The target is a SET domain-containing protein from Pentapetalae.

Target sequence: MDQGRRLNQLKSLAVALIASGSRFTEELIFSPGMAIKSANNVNLESSQTQVLHKADREILSQCKNMLKSGECPPLLVVSDPVQGYIVQADETIKDLTFICEYTGEVDYLKNRDCDNSYSLMMLLEATNPAEDLVICPDKFGNISRFLSGINNFRRESRKKLNCKLVRYNVDGEMRVFIVAIRKIEKGTTLYCDYNAGGYTYPTYNFV

Starting minibinder sequence: RRRRDRGRDFSDDDEEVEAFLDLILDMAEEKKDGDMDSDEFDEEMDSIAENLDGHDSEFADVVRYVVRELLEVFR

Co-folded model of the target and the binder:
């Protein structure tokens, strides 16, 4: 690993977090005022027979291996005059590379009104919708909070898609991982689809 | 209410934070280049972490993360 490049990447994230007023967390945060940890129970998930494609199983295996090894992809957080902070590859990223976990405070979807949907990420899609959980990266997060989304209303924006948000069961709890779904060349911005699960985040103003 | 600036002085916080991060990262460059030995670097990182103990702010959270990552970079 190039230590100088890693230092520059680290600085870029730290500056962006502080400038955005965000606190840092590597993990999901549960609190009594929002959702407690036991609420994140996979047995409540409505998607009971999720048949993983071979590629999805390979992605999950890669995520587990990279989390154990502490490897991190070469990412740079940069300021874009239109989008604000965005995440770029600082070196070529291979297909099926684990990018990061999506972290933040966990709350019930019902506690978040529809005007705050810009930052919400589905965590648990429960059989009983009153038990749906979302990740809220407003106050606490990691690099994932800067990940760009495609504009679902523009066909040309969909061509930029190069990452996937995947909800996985890890030891009985739901977690959200971000994984490269194709080779990403150095200097390329990472884009995901915030509505890939059939959600309705308002992406009208996205690039 | 989600206010970034709750109880903070707005006027020059970003510049002071960047300067402090630059100082920490300058020490990391010295370590990388061999101009600071491992014991000295570890002591500086430990001192920074101790000075942040008990602080509960976005600045403190980010600096703790930076210090931990720097210790891993050089292990």
């Amino acid at each position: 690993m190039d230590q100088g490049r890693r230092l520059n990447q680290l600085k870029s994230l730290a500056v962006a977090l502080i400038a955005s007023g965000s606190r840092f967390t590597e993990e999901l945060i549960f609190s009594p005022g929002m959702a407690i940890k036991s609420a994140n129970n996979v047995n409540l998930e409505s998607s009971q027979t999720q048949v993983l494609h071979k590629a999805d199983r390979e992605i999950l295996s890669q995520c587990k291996n990279m989390l154990k090894s502490g490897e991190c992809p070469p990412l740079l957080v940069v300021s874009d005059p239109v989008q604000g902070y965005i995440v770029q590859a600082d070196e070529t990223i291979k297909d099926l590379t684990f990018i990061c976990e999506y972290t933040g405070e966990v709350d019930y979807l019902k506690n978040r009104d529809c005007d705050n949907s810009y930052s919400l990420m589905m965590l648990l899609e429960a059989t009983n919708p009153a038990e749906d959980l979302v990740i809220c990266p407003d106050k606490f997060g990691n690099i994932s909070r800067f990940l760009s989304g495609i504009n679902n209303f523009r066909r040309e924006s969909r061509k930029k898609l190069n990452c996937k948000l995947v909800r996985y069961n890890v030891d009985g709890e739901m977690r959200v991982f971000i994984v490269a779904i194709r080779k990403i060349e150095k200097g390329t911005t990472l884009y995901c689809d915030y509505n890939a699960g059939g959600y309705t985040y308002p992406t009208y103003n996205f690039v | 209410r989600r206010r970034r600036d709750r109880g903070r002085d707005f006027s020059d916080d970003d510049e002071e934070v960047e300067a402090f991060l630059d100082l920490i990262l300058d020490m990391a460059e010295e370590k990388k280049d061999g101009d600071m030995d491992s014991d000295e670097f570890d002591e500086e990182m430990d001192s920074i972490a101790e000075n942040l103990d008990g602080h509960d702010s976005e600045f403190a959270d980010v600096v703790r993360y930076v210090v931990r990552e720097l210790l891993e970079v050089f292990r």

All structures and outcomes described here are computed predictions, and none has been checked by experiment.

## Variant 1: Y65M

With Y65M in place, predicted binding was weaker than for the parent, here the starting design. In helix 3 of the binder, Y65 had rested against target L10, L13 and F24. Methionine no longer reached L10, and the nearby salt bridge from binder R68 to target E26 also disappeared. A broad ring probably covered this hydrophobic patch better than a flexible chain, and Y65 stayed.

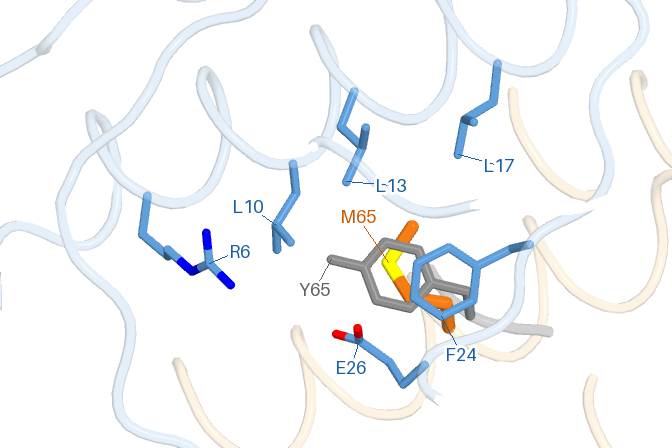
Y65M beside target L10, L13, F24 and E26, with the old side chain gray, the new one orange and target residues blue. Only one of the repeated predictions is pictured each time, with dashes for its possible hydrogen bonds; the text counts only contacts that most of the models share.

## Variant 2: S57L

Once S57L was introduced, the design became a far weaker binder in the prediction. Binder S57, in the loop before helix 3, had only grazed target R23, yet the variant could not be placed reliably on the target. So faint a contact does not explain the loss, though a small polar residue may have suited the turn. The edit was dropped.

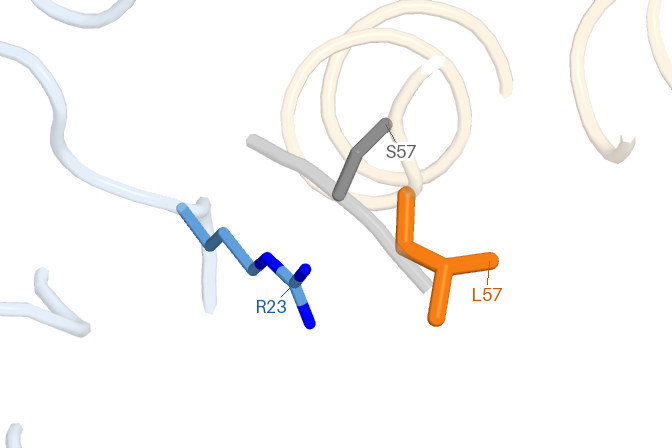
S57L near target R23.

## Variant 3: D22R, L70V, F74L

The variant carrying D22R, L70V and F74L behaved as a poorer predicted binder. In helix 1, D22R removed a light touch on target K11 and put a positive charge near that lysine. In helix 3, V70 only brushed target L7 and L10, whereas L70 had packed against L10; L74 kept the contact with target Q3.

Elsewhere, binder E29 lost target L7 and binder V62 lost target I18. Gains such as binder F10 meeting target I18 apparently did not compensate. No single edit could be blamed, and none was kept.

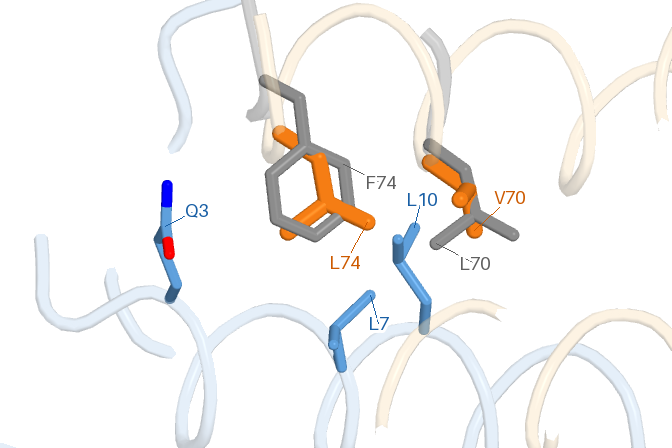
L70V and F74L with target Q3, L7 and L10.

## Variant 4: K32S

With K32S in place, modelled binding was much weaker than for the parent. K32 in binder helix 1 had lain against target Q3 and G4, and the variant had no dependable binding mode. Serine was probably too short to cover this end of the target helix, so lysine remained.

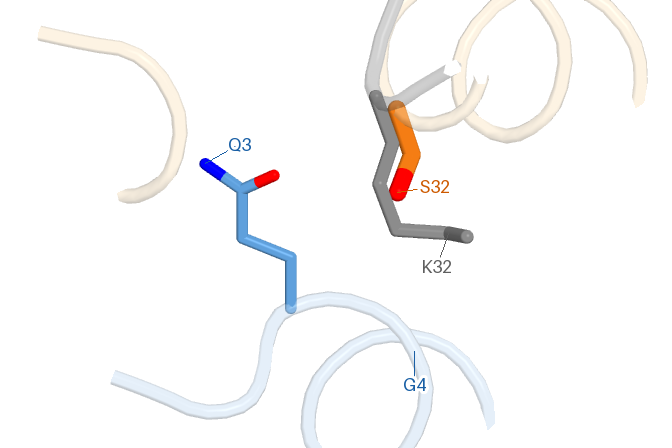
K32S next to target Q3 and G4.

## Variant 5: Y65I

Once Y65I was introduced, the binder was predicted to be far weaker. The helix 3 tyrosine had covered target L10, L13 and F24, while isoleucine gave no convincing complex. Together with Y65M, this suggested that hydrophobicity alone was insufficient and that the ring's reach and shape mattered. The parent was unchanged.

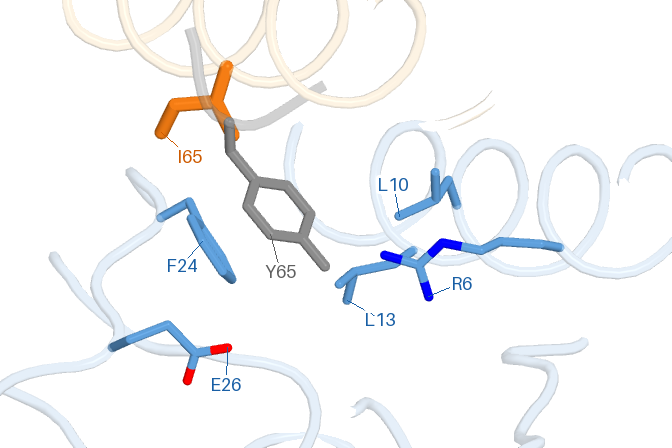
Y65I among target L10, L13 and F24.

## Variant 6: E58N

Variant E58N behaved as an improved binder in the prediction. At the start of binder helix 3, E58 had contacted target G21 and R23. Asparagine kept those contacts, added packing against target S22, and hydrogen bonded to the backbone of target L17 and S22 as the binder shifted position. An amide can donate hydrogen bonds and is easier to bury than a carboxylate, either of which may have helped. This became the parent.

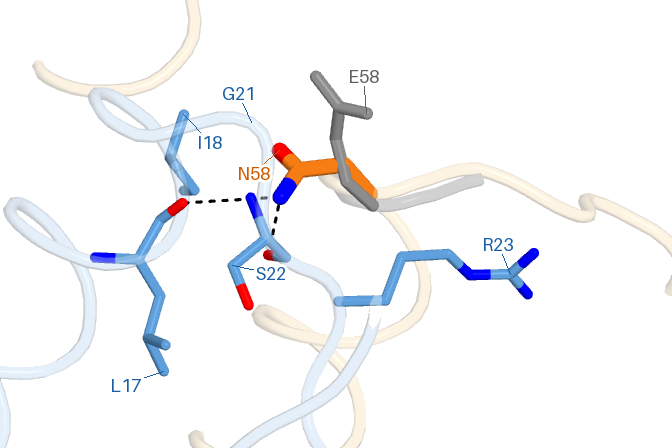
E58N with target L17, G21, S22 and R23.

## Variant 7: D5N

With D5N in place, computed binding was about the same as for the parent. Position 5, in the binder's N-terminal loop, made no lasting target contact as either residue, which probably explains why removing the charge mattered little. The edit was not carried forward.

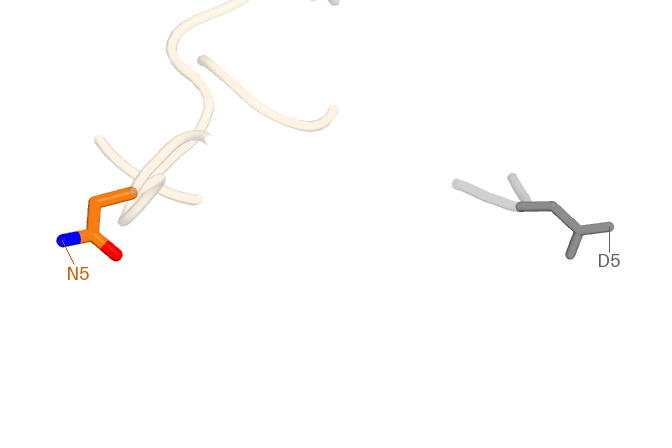
D5N with the old binder laid onto the new pose and no target residue close enough to draw.

## Variant 8: E18F

Once E18F was introduced, the design became a tighter predicted binder. E18 in binder helix 1 had made no stable contact, whereas phenylalanine lay across target V15, I18 and A19, and the pose shifted again. The likely gain came from covering a nonpolar patch that offered glutamate little. The new parent carried E18F and E58N.

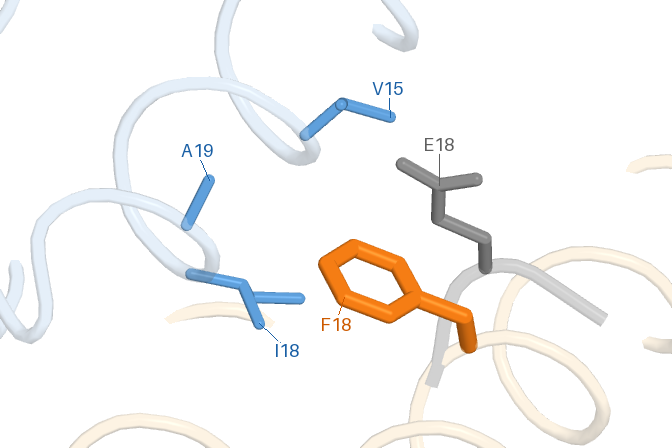
E18F beside target V15, I18 and A19.

## Variant 9: D5H

Variant D5H was predicted to behave much like the parent. In the parent's new pose, binder D5 formed a salt bridge with target R145 and touched target F146, while histidine held no steady contact. Those loop interactions therefore seemed to contribute little. D5 was retained.

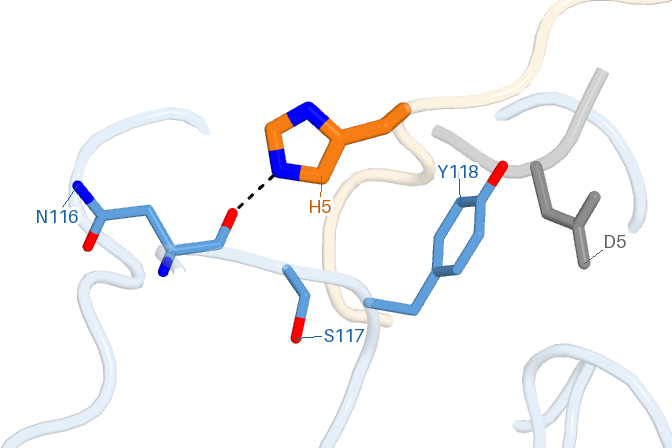
D5H near target N116, S117 and Y118, with the old binder laid onto the new pose.

## Variant 10: N58M, D61N, F74H

With N58M, D61N and F74H in place, expected binding fell far below that of the parent. Along binder helix 3, N58 had contacted target G21 and R23, D61 had met target R23 and F24, and F74 had touched target Q3. The variant found no reliable placement. Neutralizing D61, which had formed a salt bridge with R23, was a plausible cause, but the edits were not separated. All were discarded.

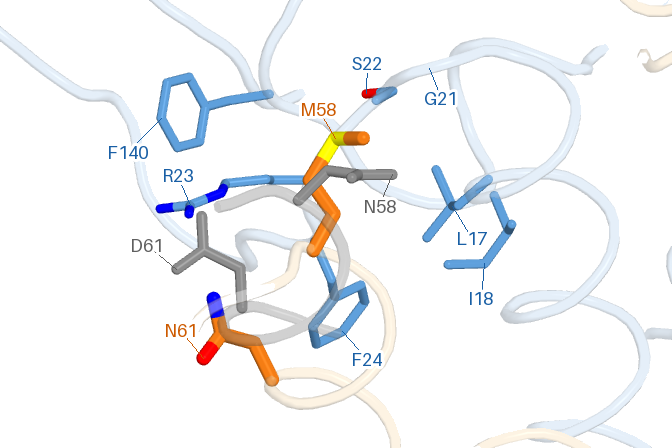
N58M and D61N with target G21, S22, R23 and F24.

## Variant 11: R4V, L21F, D61S

Once R4V, L21F and D61S were introduced, the modelled binder became much weaker. Binder R4, in the N-terminal loop, had lacked a steady partner, L21 in helix 1 had sat against target A14, and D61 had paired with target R23. No trustworthy pose remained. Phenylalanine may have crowded A14, and serine could not supply the salt bridge, but their shares of the loss were unresolved. The parent stood.

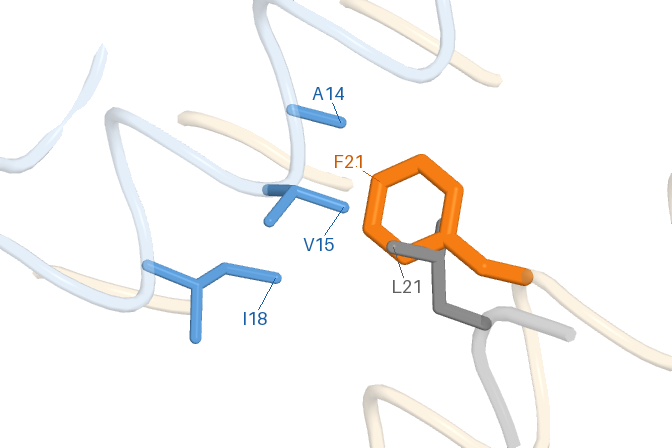
L21F near target A14, V15 and I18, with the variant laid onto the earlier design's pose.

## Variant 12: E69L

Variant E69L behaved as a severely compromised binder in the prediction. E69 in binder helix 3 had formed a salt bridge with target R6 and leaned on target L10, although it also lay near the like charge of target E26. With leucine, the complex could not be modelled with confidence. Pairing with R6 apparently mattered more than relieving that repulsion, and E69 stayed.

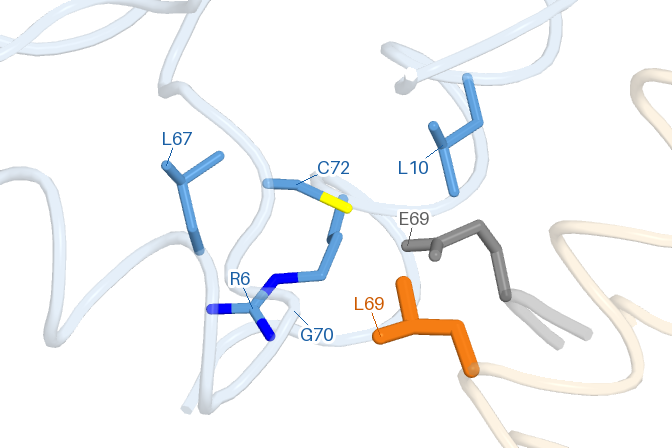
E69L with target R6 and L10.

## Variant 13: R1K, F18L, N58L

With R1K, F18L and N58L in place, predicted binding was stronger than for the parent. At the binder's N-terminus, R1 had hydrogen bonded to the backbone of target Y85; K1 instead used its own backbone to bond with target S119 and Y201. Binder L18 kept target I18 but gave up V15 and A19. Binder L58 extended the contact with target G21 and R23 to include I18 and S22.

Binder D5 also gained packing and a hydrogen bond with target Y118, and binder D14 reached target I18 while binder V62 lost it. This comparison alone could not assign credit. All three edits went into the new parent.

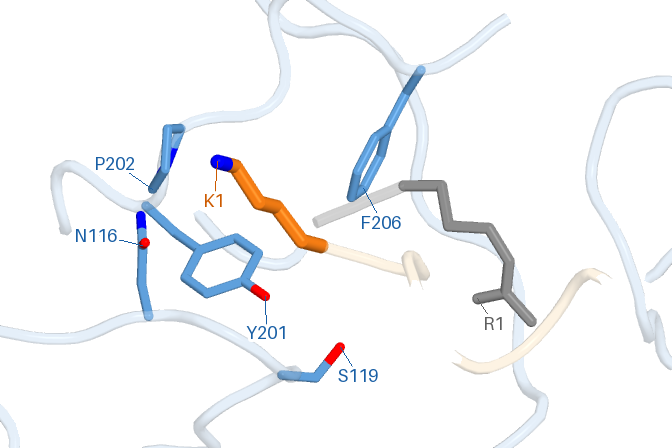
R1K near target S119, Y201 and F206, with the old binder laid onto the new pose.

## Variant 14: V17I, E72D, R75Q

Once V17I, E72D and R75Q were introduced, the design became a far weaker predicted binder. Position 17 in binder helix 1 still touched target I18, while positions 72 in helix 3 and 75 at the C-terminus had no steady contact before or after.

The losses appeared elsewhere: binder D5's hydrogen bond to target Y118, binder E29's contact with target L7, and binder L58's with target I18. Extra bulk at position 17 might have disturbed the fit, but the local contacts did not explain so large a drop. None of the edits was kept.

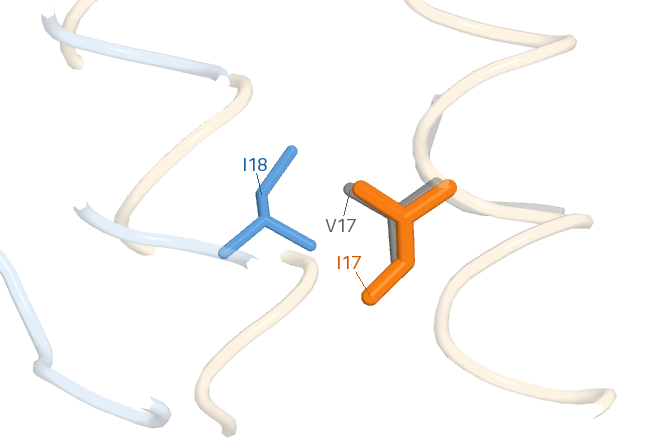
V17I beside target I18.

## Variant 15: L58N

Variant L58N behaved as a heavily compromised binder in the calculation. Binder L58 had nestled against target I18, G21, S22 and R23, and restoring asparagine left no well-defined complex. Asparagine had beaten glutamate earlier, but alongside K1 and L18, leucine was strongly preferred. The site seemed to favor an uncharged side chain, with the best choice depending on the rest of the binder. L58 stayed.

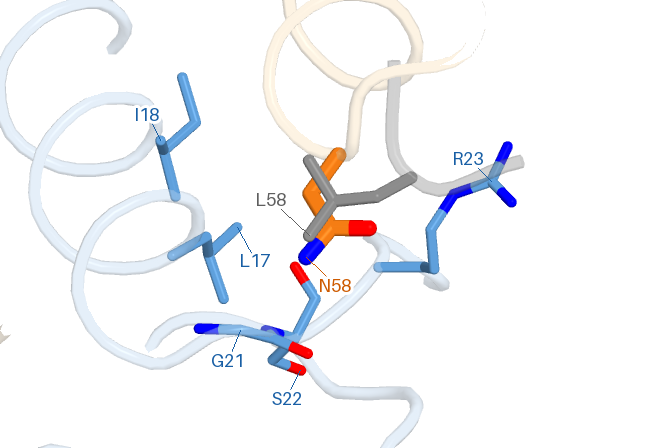
L58N with target I18, G21, S22 and R23.

## The best design and what the predictions favor

Variant 13 was the best overall. It differed from the start by R1K, E18L and E58L, had a confidently modelled interface, and was predicted to bind far better.

Final sequence: KRRRDRGRDFSDDDEEVLAFLDLILDMAEEKKDGDMDSDEFDEEMDSIAENLDGHDSLFADVVRYVVRELLEVFR

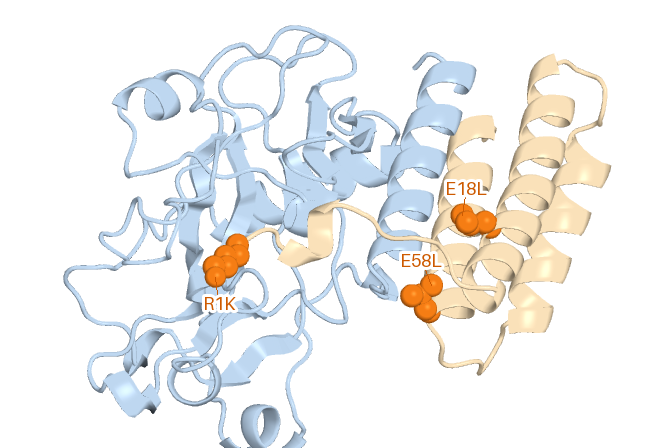
The whole final complex, with the target pale blue, the binder pale orange and side chains that differ from the start as orange spheres.

The predictions favor a binder that covers the target helix from Q3 to A19 with a largely nonpolar face. Binder V17, L18, L21, L25, V62, V66 and L70 lined that face, with tyrosine preferred at 65 over target L10, L13 and F24, and a long side chain at 32 beside target Q3 and G4. Hydrophobic residues were favored over glutamate at binder positions 18 and 58, around target I18.

At the rim, the predictions favor complementary charges: binder E69 with target R6, binder D56 and D61 with target R23, and binder R68 with target E26. Of these, only E69 was tested alone. They argue against replacing it with leucine, making binder position 65 aliphatic, shortening K32 or putting leucine at 57. Added bulk at binder positions 17 and 21 and loss of charge at 61 also deserve caution, although that evidence came only from combined edits.